# Redesigning a nanobody against UmuD

The target is the putative SOS mutagenesis protein UmuD from Prochlorococcus.

Target sequence, possibly a single domain: MKIPLLSDSVSAGFPSPADDYAEENIDLNEHLISNPFSTFFLRVKGDSMINSGIKDKDLIIVDKSLTAKPGNIIIAMIDGEFTIKRLSIKNNELYLKAENHKYPDFSFRNHIDIQIWGVVIYSIHSYL

Starting nanobody, numbered sequentially along the chain: EVKLVESGGGLVQPGGSLRLSCAASGSISSLKTVGWYRQTPGKQRDLVADIASNGGIDYGDSVKGRFTISRDNTKNTVYLQMNSLKPEDTAVYYCYGISEKYRLYWGQGTQVTVSS

Folding the sequences together gives this model.
Amino acid sequence: MKIPLLSDSVSAGFPSPADDYAEENIDLNEHLISNPFSTFFLRVKGDSMINSGIKDKDLIIVDKSLTAKPGNIIIAMIDGEFTIKRLSIKNNELYLKAENHKYPDFSFRNHIDIQIWGVVIYSIHSYL
Amino acid sequence: EVKLVESGGGLVQPGGSLRLSCAASGSISSLKTVGWYRQTPGKQRDLVADIASNGGIDYGDSVKGRFTISRDNTKNTVYLQMNSLKPEDTAVYYCYGISEKYRLYWGQGTQVTVSS
């Protein structure tokens, strides 16, 4: 299903009615998702990533085909449970950072069964 | 365990080119990602370029279009071709790798200096 993406952005410019206004119809799945067979939607539970702008009940888009790199927000399996963390470097070592001070960070050295399941590429927050 | 050794650094004039090499020893075939970070004194290391085992490549914004990363799997070597060098590219360049168990490996670094 394609929905118009308007060409003019919310910026300082003043669009004219006809000349500055071009429409492109996009399907959001096609627009956002490069690897549909490796991409999943997940619902966020809790607030462990609130400082990165991911809120309780948000919808996140996760791609399992991507190789996680420092700076990425990822889904990890830790002790049999999914959790959301940021893959980060500190003291020249990788670790999994919570983006909320109330939640623990995880070291790869201290945990045998950490698996990165996928890379978070979008989050969608509902205001209604 | 993987050991990473950089070579090819040196002094070059602005606009010049250098090619860095990173040779790996040990079990490099298990690395998920290999690439390059750079560091100027008093700053954190910044991504220059990396290449994932599936072939995905990323560049830092300041080097995109000027630098090219490549990988020779038969030689366990990663290359960084640096063209159109600028004084702001002056840094210690570190080869890095991430293992399948998420261990982070660093080389010793090679100095690149861009100066007239």
């Amino acid at each position: 299903m394609k929905i118009p993406l308007l060409s003019d952005s919310v910026s300082a410019g003043f669009p004219s009615p006809a000349d500055d206004y071009a429409e492109e119809n996009i399907d959001l799945n096609e627009h956002l998702i490069s690897n549909p067979f490796s991409t999943f939607f997940l619902r966020v539970k809790g607030d462990s990533m609130i400082n990165s702008g991911i809120k309780d009940k948000d919808l996140i888009i996760v791609d399992k085909s991507l190789t996680a790199k420092p700076g990425n927000i990822i889904i990890a399996m830790i002790d049999g449970e999914f959790t959301i963390k940021r893959l980060s470097i500190k003291n020249n070592e990788l670790y999994l950072k919570a983006e909320n001070h109330k939640y623990p960070d995880f070291s790869f050295r201290n945990h045998i069964d950490i698996q990165i399941w996928g890379v978070v590429i979008y989050s969608i927050h509902s205001y209604l | 365990e993987v050991k990473l050794v950089e070579s090819g650094g040196g002094l070059v004039q602005p606009g010049g080119s250098l090619r860095l090499s990173c040779a790996a020893s040990g079990s490099i075939s298990s690395l998920k990602t290999v690439g390059w970070y750079r560091q100027t004194p008093g700053k954190q290391r910044d991504l220059v370029a990396d290449i994932a085992s599936n072939g995905g490549i990323d560049y830092g914004d300041s080097v995109k279009g000027r630098f090219t990363i490549s990988r020779d799997n038969t030689k366990n070597t990663v290359y960084l071709q640096m063209n159109s060098l600028k004084p702001e590219d002056t840094a210690v360049y570190y080869c890095y790798g991430i293992s399948e168990k998420y261990r982070l490996y660093w080389g010793q670094g090679t100095q690149v200096t861009v100066s007239s």

All structures and binding outcomes here are computed predictions, not measurements.

## Step 1: Gly56Glu and Asp58Leu

In the binder's CDR2 loop, Gly56 grazes target Lys69, and Asp58 forms a salt bridge with it. What happens with Gly56Glu and Asp58Leu together?

Result: The pair is predicted to destabilize the complex, so the starting design remains the parent. Glu56 only skims target Leu66, Thr67 and Lys69, while Leu58 hardly reaches the lysine. The likely cost is the lost salt bridge, which the new glutamate does not replace.

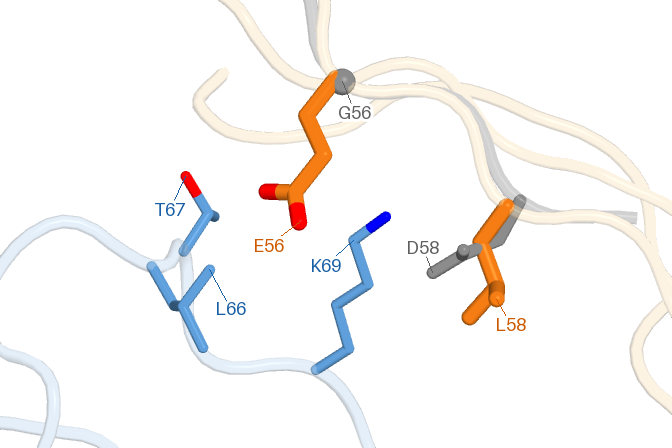
Gly56Glu and Asp58Leu, with old side chains in gray, new ones in orange, and target Leu66, Thr67 and Lys69 in blue. In every panel, a dashed line is a polar contact in that particular model; only those that persist from model to model count as bonds in the text.

## Step 2: Thr33Ser and Ala52Asp

Binder Thr33, in CDR1, brushes target Thr67, and Ala52, in CDR2, rests against the same residue. How do Thr33Ser and Ala52Asp fare?

Result: This variant is a better predicted binder and becomes the parent. Ser33 has no lasting contact, but Asp52 packs against target Thr67 and Lys69 and forms a salt bridge with the lysine. That charge pairing is a plausible source of the gain, though neither change is tested alone.

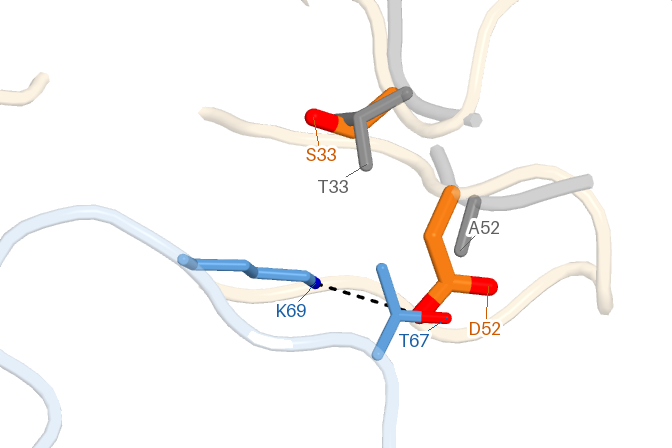
Ala52Asp and Thr33Ser beside target Thr67 and Lys69.

## Step 3: Ser33Trp and Tyr96Val

Neither binder Ser33 nor Tyr96, at the start of CDR3, is in steady contact with the target. What do Ser33Trp and Tyr96Val do?

Result: Together they are predicted to stabilize the complex, and both carry forward. Trp33 lies against target Lys69 and Pro70, while Val96 stays out of contact. Elsewhere, binder Lys32 gains packing against target Thr67, and binder Arg45 a hydrogen bond to target Asn92. Binder Asp50 and Asp52 lose their packing against Lys69, and Asp52 its salt bridge too. The broad indole may outweigh those losses by covering the proline ring and the lysine's hydrocarbon stem, although Val96 could contribute indirectly.

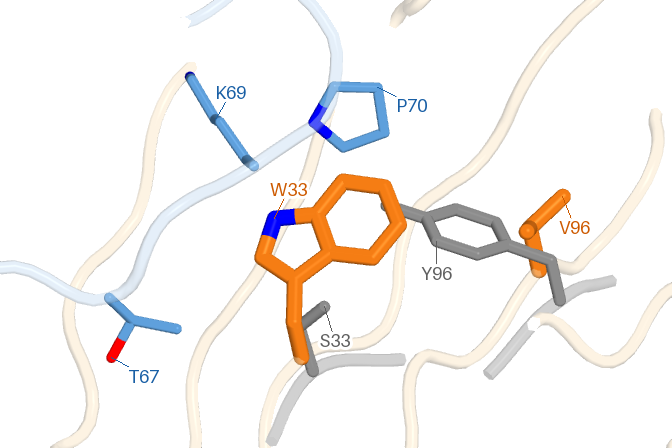
Ser33Trp and Tyr96Val with target Thr67, Lys69 and Pro70.

## Step 4: Lys32Arg

Binder Lys32, in CDR1, leans on target Thr67. Does Lys32Arg, which keeps the positive charge, make a difference?

Result: The change is predicted to be neutral, and the parent stays. Arg32 makes only glancing contact with Thr67, suggesting that close packing here contributes little.

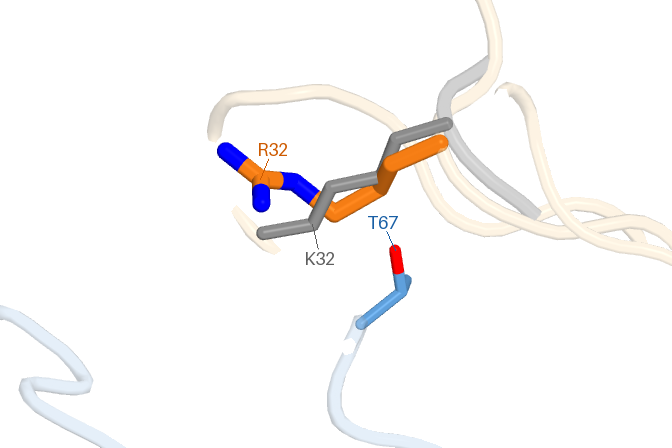
Lys32Arg next to target Thr67.

## Step 5: Arg103Ile

In CDR3, binder Arg103 just reaches target Arg109. What follows when Arg103Ile replaces its charge with a branched hydrocarbon?

Result: Predicted binding is about the same, so the parent keeps Arg103. Ile103 has no consistent target contact. This position seems peripheral, with little to gain from removing one of the two neighboring positive charges.

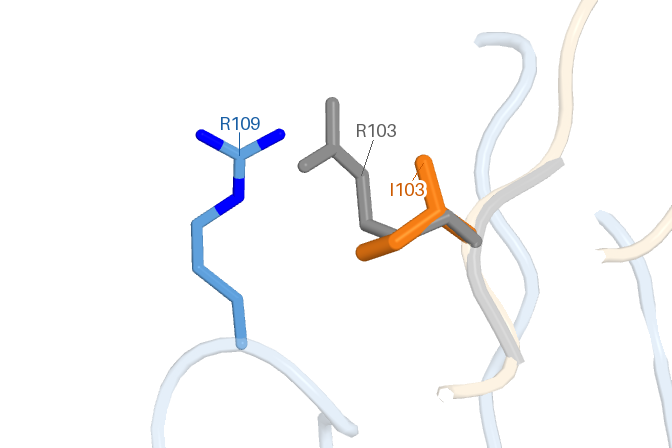
Arg103Ile with target Arg109.

## Step 6: Asp52Lys and Leu104Asn

Binder Asp52 sits against target Thr67, while Leu104, in CDR3, nestles against the target's strand residues Ile89, Glu93 and Leu94. How does the complex respond to Asp52Lys and Leu104Asn?

Result: The pair is predicted to be strongly deleterious and is dropped. The binder cannot be placed reliably, so its new contacts are unknown. Chemistry suggests two causes: Lys52 would bring positive charge near target Lys69, and Asn104 would offer a polar amide to a largely hydrophobic patch.

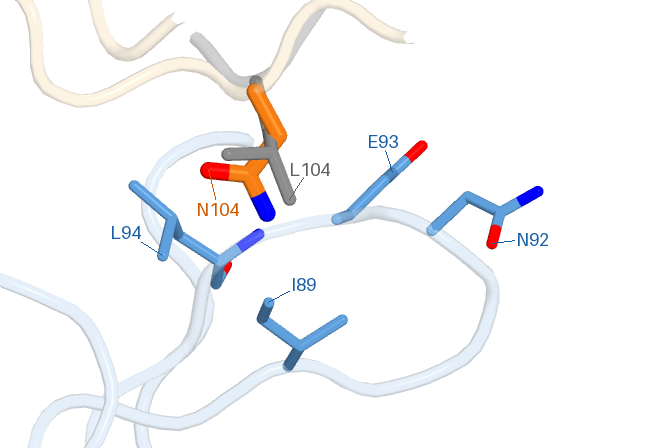
Leu104Asn, with the variant overlaid on the parent's pose, beside target Ile89, Asn92, Glu93 and Leu94.

## Step 7: Asp52Glu and Tyr102Ala

Binder Asp52 contacts target Thr67, and Tyr102, in CDR3, spans target Phe108 in a helix and Ile116 in a strand. What is the effect of Asp52Glu with Tyr102Ala?

Result: The variant is a far poorer predicted binder, and the parent stands. Glu52 still packs against Thr67, whereas Ala102 keeps Phe108 but loses Ile116. Removing the aromatic ring is the likelier cause, since a methyl group covers much less hydrophobic surface, but the longer acid may share the blame.

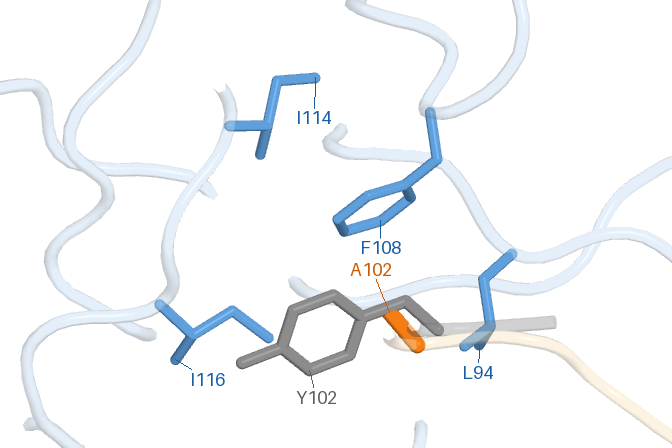
Tyr102Ala among target Leu94, Phe108, Ile114 and Ile116.

## Step 8: Ile98Leu and Leu104Gln

Binder Ile98, in CDR3, packs against target Pro70 and Leu94, and binder Leu104 against target Ile89, Glu93 and Leu94. Where do Ile98Leu and Leu104Gln lead?

Result: They are predicted to destabilize the complex severely, and neither is kept. No dependable pose emerges to explain why. Placing polar glutamine on a hydrophobic surface looks more disruptive than exchanging isoleucine for its isomer, though this step cannot separate the two.

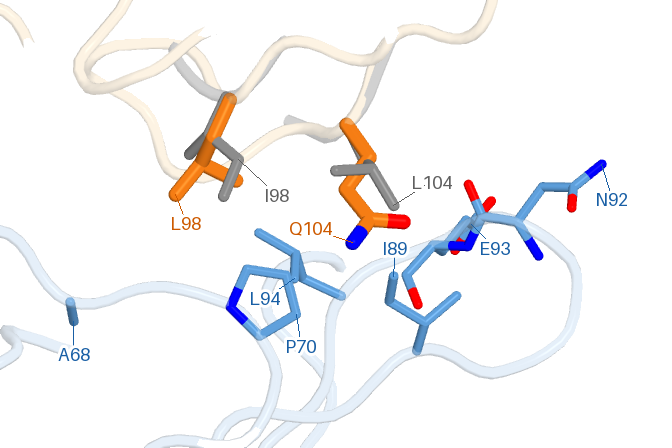
Leu104Gln and Ile98Leu, superimposed on the parent's pose, near target Pro70, Ile89, Glu93 and Leu94.

## Step 9: Ile98Met

The parent still has Ile98 against target Pro70 and Leu94. What does Ile98Met, with its longer, unbranched side chain, bring?

Result: The change is predicted to be beneficial, giving a new parent. Met98 packs against Leu94 but no longer Pro70. Binder Trp33 gains a hydrogen bond to the backbone of target Ala68, and binder Asp50 and Asp52 pack against target Lys69 again, while binder Arg45 loses its hydrogen bond to target Asn92. Flexible methionine may let the neighboring loops settle more closely onto the target.

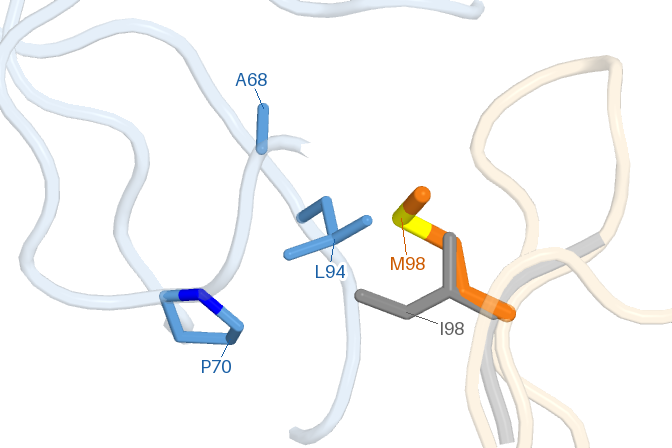
Ile98Met with target Ala68, Pro70 and Leu94.

## Step 10: Ile57Trp and Leu104Met

Binder Ile57, in CDR2, lightly touches target Lys69, and binder Leu104 covers target Ile89, Glu93 and Leu94. How do Ile57Trp and Leu104Met compare?

Result: This is a poorer predicted binder than the parent and is set aside. Trp57 still only grazes Lys69, and Met104 keeps leucine's partners. The contacts do not explain the decline, and either change could be responsible.

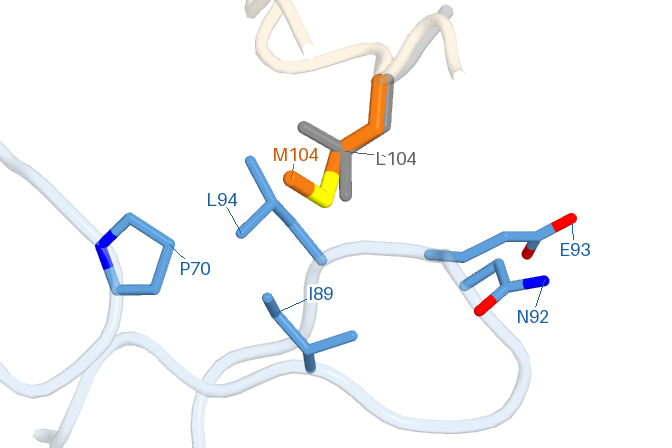
Leu104Met facing target Ile89, Glu93 and Leu94.

## Step 11: Arg103Lys and Leu104Glu

In the current parent, Arg103 lies near the like charge of target Arg109, while binder Leu104 rests on target Ile89, Glu93 and Leu94. What comes of Arg103Lys with Leu104Glu?

Result: The combination is predicted to be highly deleterious, leaving the parent in place. Its pose is too uncertain to read. Lys103 preserves the existing charge, so suspicion falls on Glu104, which would put a carboxylate against hydrophobic side chains and near target Glu93.

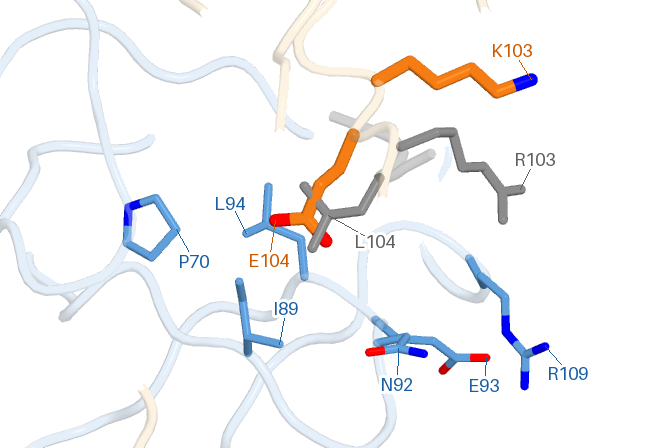
Leu104Glu and Arg103Lys with target Ile89, Glu93, Leu94 and Arg109.

## Step 12: Gly56Ile

Binder Gly56 now forms a hydrogen bond to target Lys69 through its own backbone. What happens when Gly56Ile adds a side chain?

Result: The change is predicted to be neutral and is not adopted. Ile56 makes the same hydrogen bond, probably because this backbone interaction needs no particular side chain.

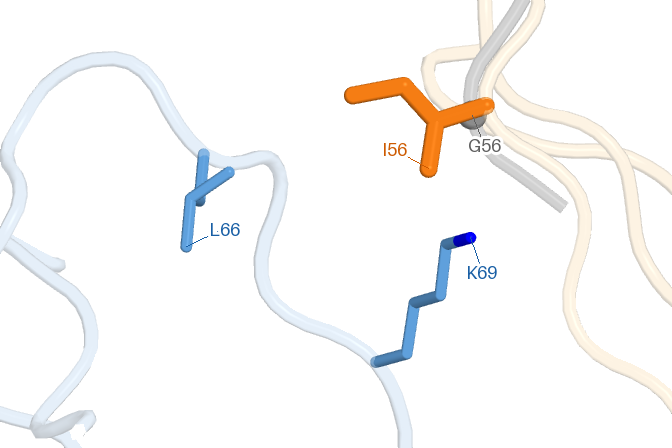
Gly56Ile beside target Leu66 and Lys69.

## Step 13: Arg103Ser and Leu104Pro

Binder Arg103 neighbors target Arg109, and binder Leu104 meets target Ile89, Glu93 and Leu94. How does the design fare with Arg103Ser and Leu104Pro?

Result: The pair is predicted to destabilize the complex greatly and is discarded. Ser103 makes no steady contact, and Pro104 merely skims target Asn92, Glu93 and Leu94. Binder Arg45 gains a hydrogen bond to Asn92 and binder Tyr102 packs against Leu94, but binder Lys32 loses its packing against target Thr67. Since position 103 tolerates isoleucine in step 5, proline's short reach and constrained backbone are the likelier problem.

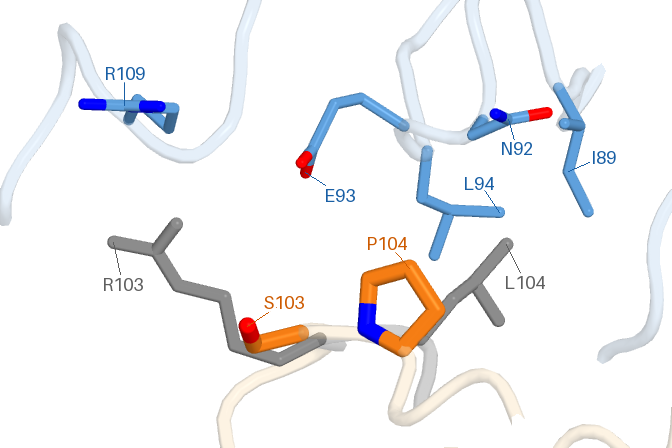
Leu104Pro and Arg103Ser with target Ile89, Asn92, Glu93, Leu94 and Arg109.

## Step 14: Leu104Trp

Binder Leu104 presents a compact, branched side chain to target Ile89, Glu93 and Leu94. What does the larger, aromatic Leu104Trp do on its own?

Result: It gives a much poorer predicted binder, so leucine stays. There is no trustworthy pose, but here the loss traces to position 104 alone. Being hydrophobic is apparently not enough, and the indole is probably too bulky for this site.

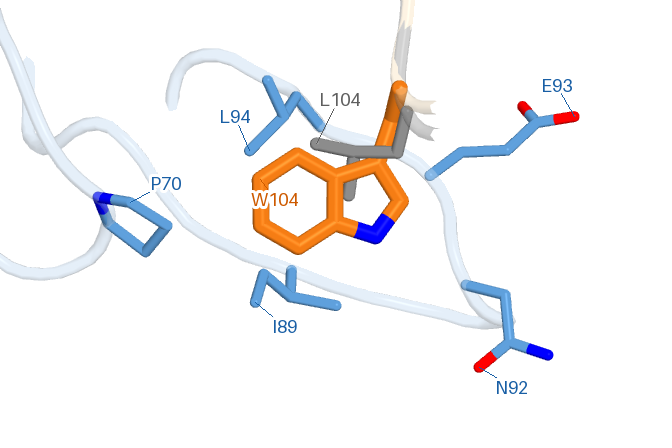
Leu104Trp near target Pro70, Ile89, Glu93 and Leu94.

## Step 15: Ile57Val and Leu104Phe

Binder Ile57 brushes target Lys69, while binder Leu104 lies on target Ile89, Glu93 and Leu94. What about Ile57Val together with Leu104Phe?

Result: These changes are predicted to be strongly deleterious, and the parent is retained. The binder's placement is again uncertain. Trimming a marginal contact at position 57 seems the lesser change, so the rigid phenyl ring probably fits poorly, much as tryptophan appears to.

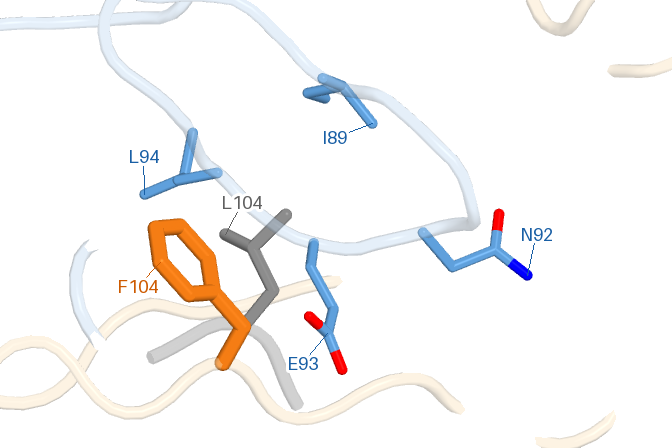
Leu104Phe, with the variant laid over the parent's pose, beside target Ile89, Asn92, Glu93 and Leu94.

## The final design

The best design comes from step 9 and is a far better predicted binder than the start, with a confidently modelled interface. It carries Thr33Trp, Ala52Asp, Tyr96Val and Ile98Met.

Final sequence: EVKLVESGGGLVQPGGSLRLSCAASGSISSLKWVGWYRQTPGKQRDLVADIDSNGGIDYGDSVKGRFTISRDNTKNTVYLQMNSLKPEDTAVYYCVGMSEKYRLYWGQGTQVTVSS

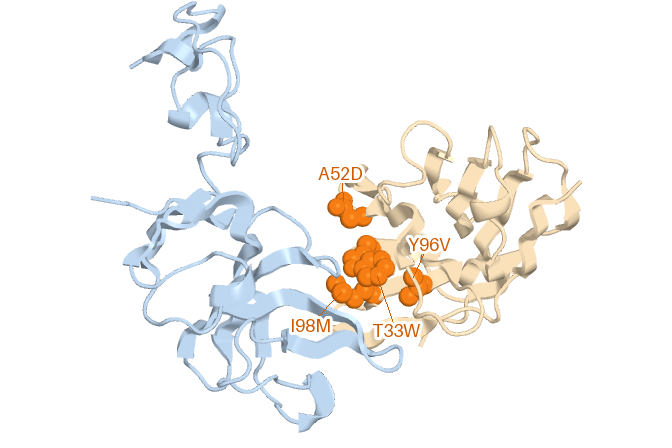
The final complex, with the target in pale blue, the binder in pale orange and side chains that differ from the start as orange spheres.

## What this target wants from a binder

Along the target loop from Thr67 to Pro70, the predictions favor acidic side chains beside a broad aromatic one. Binder Asp50, Asp52 and Asp58 all form salt bridges with target Lys69 in the final model. Binder Trp33 covers target Lys69 and Pro70 and hydrogen bonds to the target backbone at Ala68.

On the target's strands and helix, they favor hydrophobic side chains of particular shapes. The binder's flexible Met98 meets target Leu94, its aromatic Tyr102 spans target Phe108 and Ile116, and its Leu104 fits target Ile89, Glu93 and Leu94. Two untested framework residues add contacts: Tyr37 with target Ile89, and Trp106 with target Asn92, including a hydrogen bond to its backbone.

Binder positions 32, 56 and 103 each tolerate a substitution without predicted gain. The predictions argue against losing the acid at 58 or the ring at 102, though both lessons come from paired changes. Above all, they favor keeping leucine at 104: every variant with a polar, charged, aromatic or proline residue there is a far poorer predicted binder, and even the one with methionine falls short, although only tryptophan is tested alone.